A methionine on a loop, its flexible, oily side chain set beside strands that carry both hydrophobic and charged residues, is the landmark of this site. The target is a secretion system C-terminal sorting domain-containing protein from a Bacteroidales bacterium, possibly just one domain of it, and the binder is a nanobody. Nothing here was measured: the structures and the outcomes are all computed predictions.

Target sequence: MKKLKSGSSTSKGSTNSKSDAEETNSNSATLEQNTPNPFTQKTEIRFFIPEAFSHAMIYIYNMRGMQIKSISIPEKGYGTITINGSDLQAGMYLYTLIVDGKEVDTKRMILTQ

Starting nanobody: QVQLVESGGGLVQAGGSLRLSCAASGRTSGIKFMGWFRQAPGKEREFVAVVVLKEGTTDYAHSVKGRFTISRDNAKNTVYLQMNSLKPEDTAVYYCAVVQGVSVPAYMIYWGQGTQVTVSS

Structure prediction before any mutation:
């Protein structure tokens, strides 16, 4: 049985009360809040990409609206990327999961240095 | 093309309260987040609070947690910052900020002109 917690605990009620336990929600992609947040050195962004989709990307923007990173997600299923804070100035950033050209979700992360 | 109108700033004694408001108008479809930043003289603009409009979740800078509360009126694209237990170090120009999705993956970030908050000791 697959009551996997890592993805569901980030979004309040997301895999929902249909749960009780869980079957697959494999028909929709998900994006989790980065952990830790705020972060000082590194943070991880977890996500799920269904097998049915072709292209997944994560884009990161600063608060001036500049895209500062683009990260291709080549594998399907559950995945994780790590963001290194030493590459960035302290502040708030946005990260967006785009799957097959369509925005799935956008979250924010806070870097303190 | 989002216009932001801030109000509610002013002079207040330490320990007092103020409520800021920020109304977004113009082309407001696609707004994802609304929030507040502040800039004290000689310092960089720093994050204060944000609300995610779709979900209503909020986030705060550590220095204001428990004292400041961000809330919203989605019907009017307006957010409020209730600032309680104000300290002299809260003195700053407070800026409203809006993050709007304009085309995938492009975003625009709009800033208000700022409202002064001065906390006297």
């Amino acid at each position: 049985m697959k009551k996997l917690k890592s993805g569901s605990s980030t979004s309040k009620g997301s895999t929902n009360s249909k749960s009780d336990a869980e079957e697959t929600n494999s028909n929709s992609a998900t994006l989790e809040q980065n952990t830790p947040n705020p972060f000082t050195q590194k943070t991880e962004i977890r996500f799920f990409i269904p097998e049915a989709f072709s292209h997944a990307m994560i884009y990161i923007y600063n608060m001036r609206g500049m895209q500062i990173k683009s990260i291709s997600i080549p594998e399907k299923g559950y995945g994780t990327i790590t963001i290194n804070g030493s590459d960035l100035q302290a502040g708030m950033y946005l990260y967006t999961l785009i799957v097959d050209g369509k925005e799935v979700d956008t979250k924010r992360m806070i870097l303190t240095q | 093309q989002v216009q932001l109108v801030e109000s509610g700033g002013g002079l207040v004694q330490a320990g007092g309260s103020l409520r800021l408001s920020c109304a977004a108008s113009g082309r407001t479809s696609g707004i994802k987040f609304m929030g507040w930043f502040r800039q004290a003289p000689g310092k960089e603009r720093e994050f204060v609070a944000v609300v995610v409009l779709k979900e209503g979740t909020t986030d705060y800078a550590h220095s204001v947690k428990g004292r400041f509360t961000i809330s919203r009126d989605n019907a009017k694209n307006t957010v409020y910052l209730q600032m309680n237990s104000l300290k002299p170090e809260d003195t700053a120009v407070y800026y409203c900020a809006v993050v709007q999705g304009v085309s995938v993956p492009a975003y625009m970030i709009y800033w208000g002109q700022g409202t002064q908050v001065t906390v006297s000791s």

Residues are numbered sequentially along each chain, not by an antibody scheme. The landmark is target M63, which meets the binder's framework F37 and CDR3 residues V99 and I109. Nearby, binder F47 and V50 rest on target M92, while binder D59 forms a salt bridge with target R108. Every replacement is made in the binder, and each trial builds on and is compared with the best design so far.

Is the V52→L variant predicted to outperform the starting design at binding?

Prediction: No, it underperforms. In CDR2, binder V52 lies against target R108, whose long side chain offers a nonpolar surface below its charged tip. Leucine is also hydrophobic but reaches farther and branches at a different carbon. The variant has no reliable placement on the target, so poor fit is only a plausible explanation.

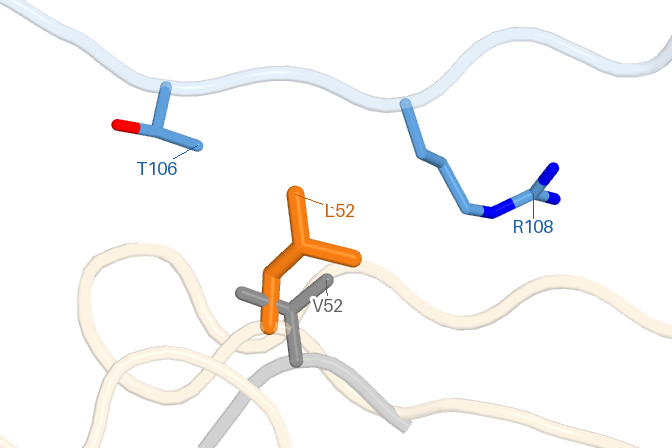
V52→L beside target T106 and R108, with the old side chain gray, the new one orange and target residues blue. Here and below, any dashes link polar atoms that lie close in one sampled model; the discussion ignores those that don't recur across predictions.

Does F33→V leave predicted binding unchanged?

Prediction: No, binding goes down. The ring of binder F33, in CDR1, spans target L94, T106 and K107. With valine there, the complex cannot be modelled with confidence. A short side chain probably cannot cover the same stretch of strand surface.

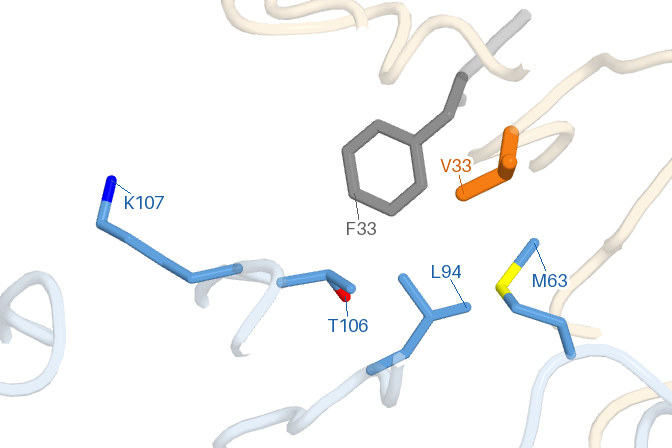
F33→V with target M63, L94, T106 and K107.

Would T58→N, Y107→K and I109→E together be expected to mature affinity?

Prediction: No, they erode affinity. Binder T58 in CDR2 only grazes target R108, but the two CDR3 residues do more. Y107 rests on target Y61 and T106 and hydrogen bonds to T96, E103 and T106, while I109 lies against target M63 and R64. No dependable pose emerges. Putting charges at two packing positions may be costly even with opposite charges nearby, though no replacement is tested separately.

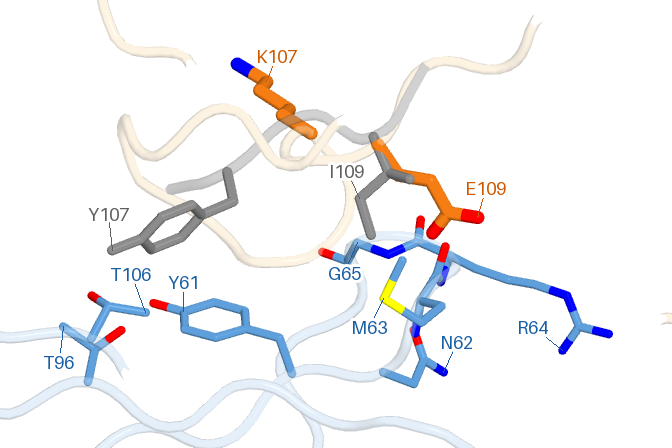
Y107→K and I109→E near target Y61, M63, R64, T96 and T106.

Is V50→A predicted to hurt or help binding?

Prediction: It hurts. Binder V50 in CDR2 sits against target M92. Alanine has two fewer methyl groups, and the variant's position on the target becomes uncertain, which suggests that this methionine needs more hydrophobic bulk opposite it.

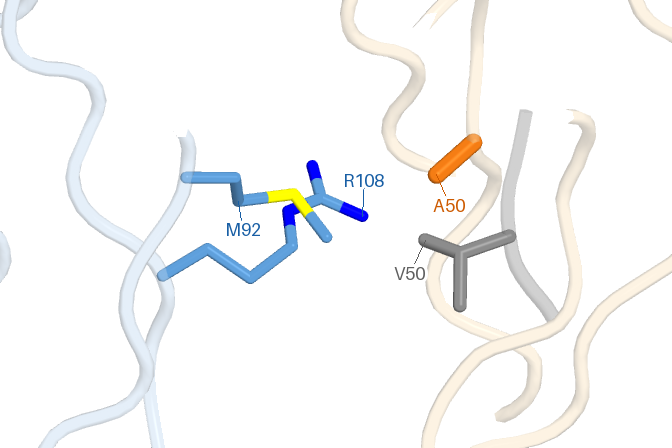
V50→A with target M92 and R108.

Is the variant with F33→W, E55→D and P105→W predicted to outperform the best design so far?

Prediction: No, it underperforms. Besides enlarging the ring at binder position 33, the trial shortens CDR2 residue E55, which pairs with target K107 while lying close to the like-charged D105. It also removes CDR3 residue P105, which contacts target Y59 and makes a backbone hydrogen bond to Y61. The variant finds no convincing pose. Two tryptophans could crowd the interface, but the cause cannot be assigned.

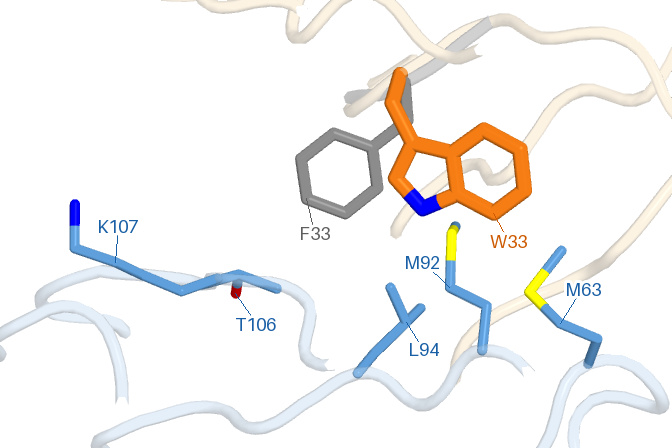
F33→W among target M92, L94, T106 and K107.

Do T58→G and I109→Q leave predicted binding unchanged?

Prediction: No, binding goes down, and the binder's placement is again unresolved. Glutamine puts a polar amide where binder I109 meets target M63 and R64, while glycine makes the CDR2 backbone more flexible. Either could be responsible.

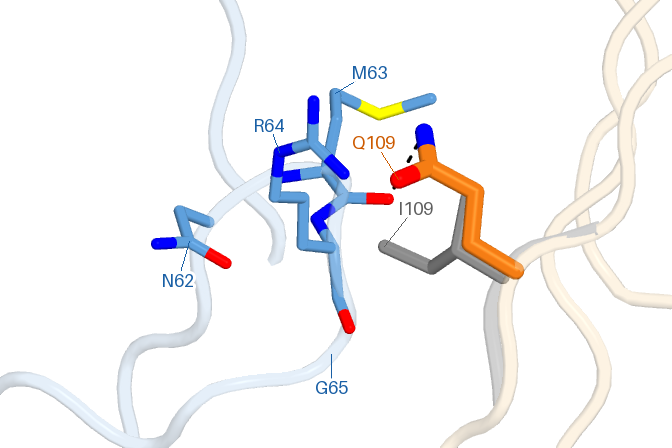
I109→Q beside target N62, M63, R64 and G65.

Would F33→Y with Y107→R be expected to mature affinity?

Prediction: No, the pair erodes affinity. Binder position 33 keeps its ring and gains a hydroxyl, while position 107 trades the ring that rests on target Y61 for a long, positive side chain. Arginine could in principle pair with target E103, but there is no trustworthy pose to show it. As with lysine, a charge here accompanies a loss without being isolated as its cause.

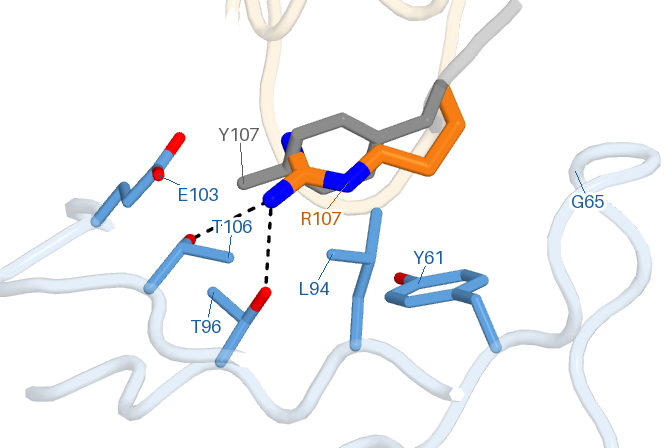
Y107→R with target Y61, T96, E103 and T106.

Is I109→V predicted to hurt or help binding?

Prediction: It helps, by a large margin, and is carried forward. Where isoleucine presses on target M63 and R64, valine only brushes M63 and L94, and the whole binder shifts. Binder K32 switches its salt bridge from target E103 to D105, binder F37 gains contact with target M92, and binder D59 adds a hydrogen bond to target N37. Binder F33 loses target T106, and binder E55 loses its bridge to target K107. Removing one carbon seems to let the rest of the interface settle better.

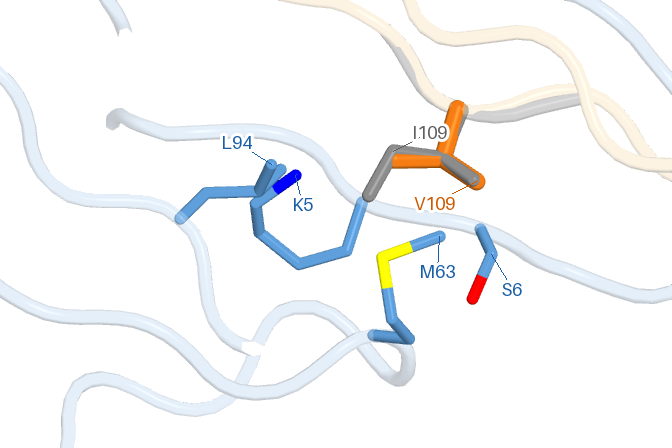
I109→V with target M63 and L94.

Is the variant with S29→N and F33→L predicted to outperform the best design so far?

Prediction: No, it underperforms badly, with no reliable pose. Binder S29 in CDR1 has no lasting target contact, whereas F33 now lies across target L94, K107 and R108. Losing the flat ring is the likelier cause, in keeping with valine at this position, though the asparagine could contribute.

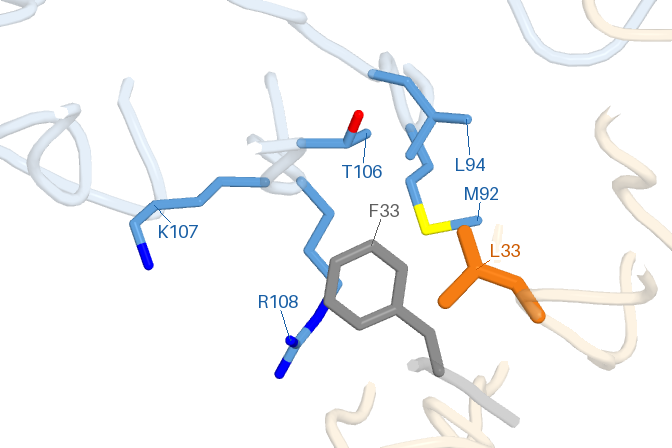
F33→L among target M92, L94, K107 and R108.

Do G30→S and P105→T leave predicted binding unchanged?

Prediction: No, binding goes down. Binder position 30 in CDR1 makes no persistent contact either way. P105 has none in the current pose either, while threonine reaches target Y59 and I98 and makes a backbone hydrogen bond to Y61. However, the binder shifts: its K32 returns from target D105 to E103, its F33 regains target T106, and its V104 replaces A106 against target E103. This partial return to the starting arrangement may outweigh the new contacts.

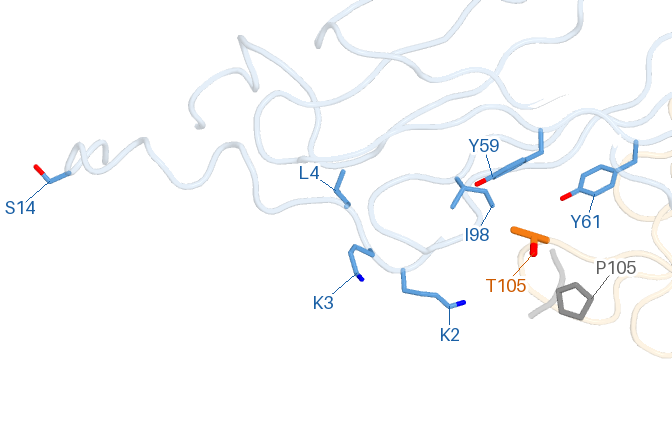
P105→T with target Y59, Y61 and I98.

Would F33→S be expected to mature affinity?

Prediction: No, it erodes affinity sharply, and the complex is no longer well defined. Small, polar serine offers little of the surface that binder F33 lays over target L94, K107 and R108. As a lone replacement, it strengthens the inference that this position needs a ring.

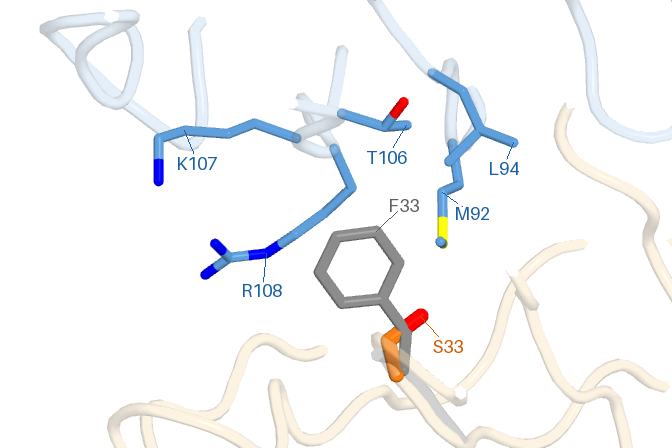
F33→S among target M92, L94, K107 and R108.

Are V104→H and Y107→F together predicted to hurt or help binding?

Prediction: They help, and both are kept. At this stage binder Y107 rests on target Y61 and L94 without its original hydrogen bonds, so its hydroxyl may be dispensable. Phenylalanine holds both contacts and adds target T106 as the pose shifts. Neither valine nor histidine at CDR3 position 104 touches the target consistently, but an effect on loop shape is possible, so the credit stays with the pair.

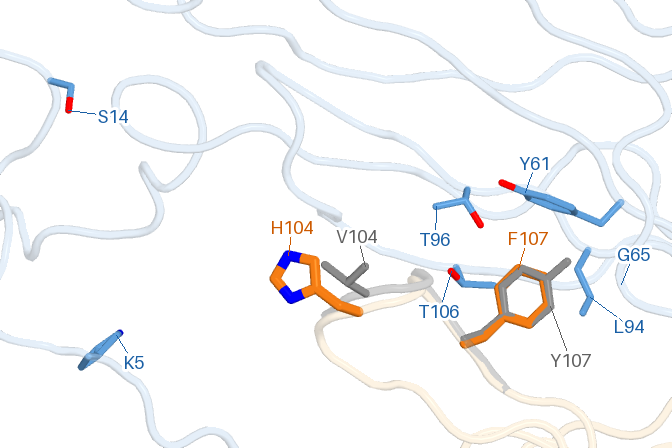
Y107→F and V104→H with target Y61, L94, T96 and T106.

Is the variant with K32→S, T57→Y and F107→I predicted to outperform the best design so far?

Prediction: No, it underperforms by a wide margin and has no credible pose. Serine cannot make the salt bridge from binder K32 in CDR1 to target D105. Tyrosine adds bulk where CDR2 residue T57 skims target R108, and isoleucine removes the ring lying on target Y61, L94 and T106. The three effects cannot be separated.

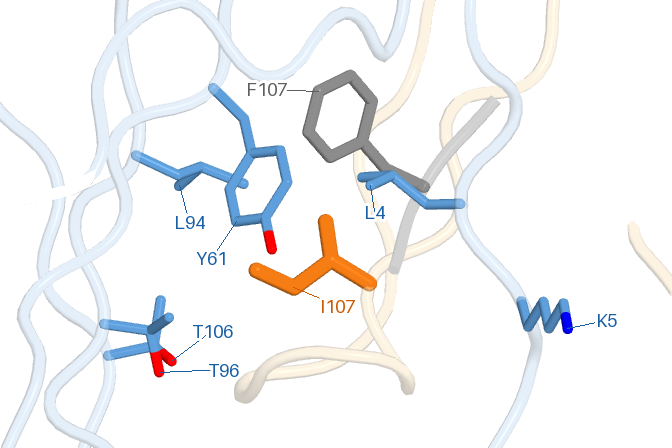
F107→I with target Y61, L94, T96 and T106.

Does F33→Y on its own leave predicted binding unchanged?

Prediction: Yes, essentially unchanged, so F33 stays. Tyrosine keeps the ring's contacts with target M92, L94, K107 and R108 and adds a hydrogen bond to the R108 backbone. Binder K32 gains a hydrogen bond to the backbone of target T106, while binder D59 loses its bond to target N37. The ring appears to be what matters, with the hydroxyl tolerated.

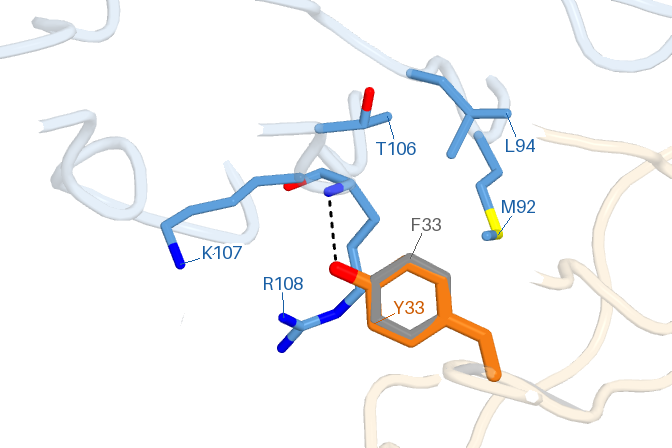
F33→Y among target M92, L94, K107 and R108.

Would T57→S, A106→N and F107→V together be expected to mature affinity?

Prediction: Yes, they mature affinity, and all three are carried forward. Binder position 57 still just skims target R108, and CDR3 position 106 gives up its contact with target E103. V107 keeps target Y61 and trades L94 and T106 for G65. The pose shifts, bringing binder V102 onto target Y61 and T96 and binder H104 onto target Y59. The gain may come from this reseating of CDR3, and in this combination position 107 needs no ring.

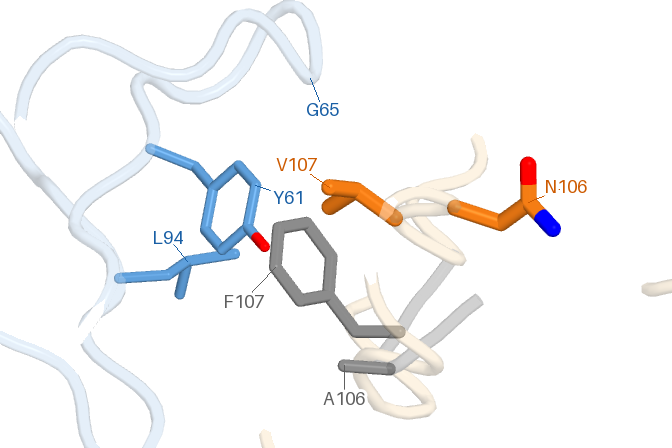
F107→V and A106→N with target Y61, G65 and L94.

Are V102→Y, H104→V and P105→Q together predicted to hurt or help binding?

Prediction: They hurt. In CDR3, Y102 makes a backbone hydrogen bond to target E103 in place of valine's packing on Y61 and T96. V104 loses histidine's contacts with target Y59 and I98 and its hydrogen bond to Y61, while position 105 remains peripheral. Binder V107 also leaves target G65. Binder K32 gains a bridge to target E103 and binder V109 meets target M63, but these apparently do not make up for the loop's weaker hold.

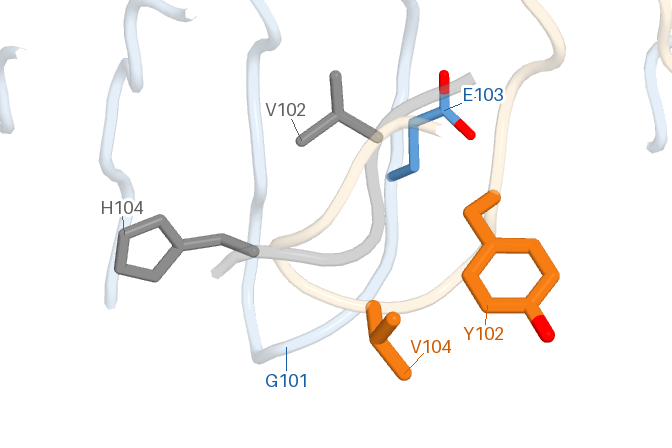
V102→Y and H104→V near target G101 and E103.

Is the variant with K32→Y, A97→G and V102→Y predicted to outperform the best design so far?

Prediction: No, it underperforms severely and cannot be placed reliably. Binder K32 bridges to target D105 and leans on T106, and tyrosine lacks the charge for that bridge. A97, at the base of CDR3, only grazes target M63, but glycine may loosen the loop. Binder V102, which sits on target Y61 and T96, is replaced too, so the loss belongs to the set.

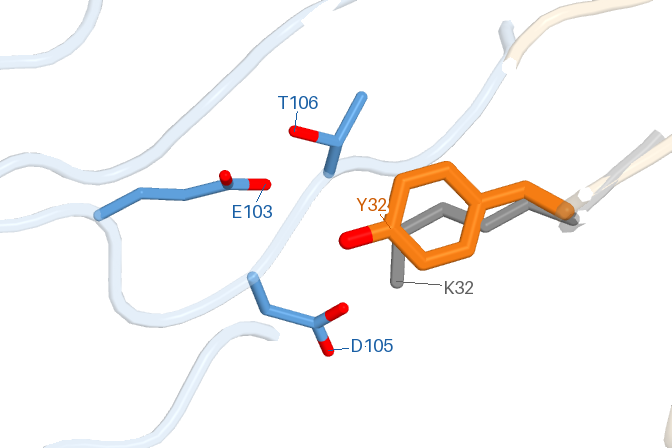
K32→Y with target E103, D105 and T106.

Does V102→M leave predicted binding unchanged?

Prediction: No, binding goes down. Like tyrosine, methionine at binder position 102 exchanges packing on target Y61 and T96 for a backbone hydrogen bond to E103. Binder H104 loses its hydrogen bond to target Y61, although binder K32 again gains target E103 and binder V109 gains target M63. This single replacement suggests that the spot suits a compact, branched side chain.

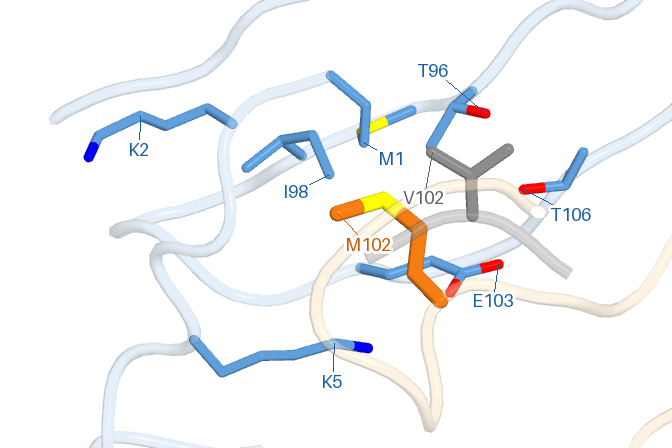
V102→M with target T96, I98, E103 and T106.

The best design overall carries T57→S, V104→H, A106→N, Y107→V and I109→V. Its interface is modelled with confidence, and it is predicted to bind far better than the start.

Final nanobody: QVQLVESGGGLVQAGGSLRLSCAASGRTSGIKFMGWFRQAPGKEREFVAVVVLKEGSTDYAHSVKGRFTISRDNAKNTVYLQMNSLKPEDTAVYYCAVVQGVSHPNVMVYWGQGTQVTVSS

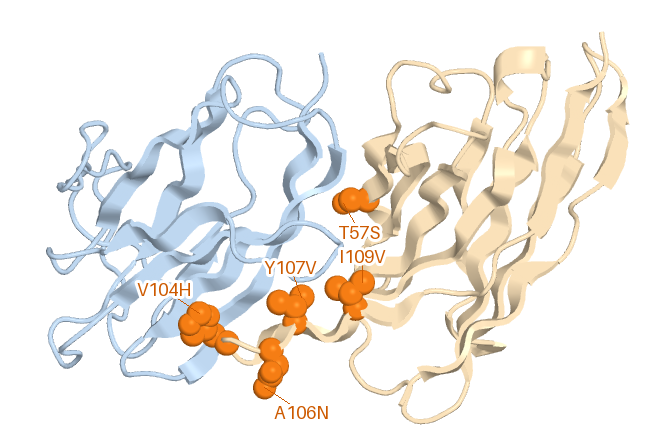
The final complex, with the target pale blue, the binder pale orange and the side chains that differ from the start as orange spheres.

For this target, the predictions favor hydrophobic cover over M63, M92 and L94. Binder F37, V99 and W111 meet target M63, binder F37, F47 and V50 meet target M92, and a phenylalanine or tyrosine at binder position 33 spans target M92, L94, K107 and R108. Around this patch, the favored design pairs binder K32 with target D105 and binder D59 with target R108, which binder V52 also supports. In CDR3, it sets valines 102 and 107 against target Y61, has histidine 104 hydrogen bond to that tyrosine, and uses valine rather than isoleucine at 109.

The predictions argue against small side chains at binder position 33, alanine at 50, leucine at 52 and methionine at 102. They also caution against removing the lysine at 32, placing a positive charge at 107 or making 109 polar, though those replacements appear only in combinations. Above all, they favor side chains sized to let the whole binder seat well, even when that means giving up a local contact.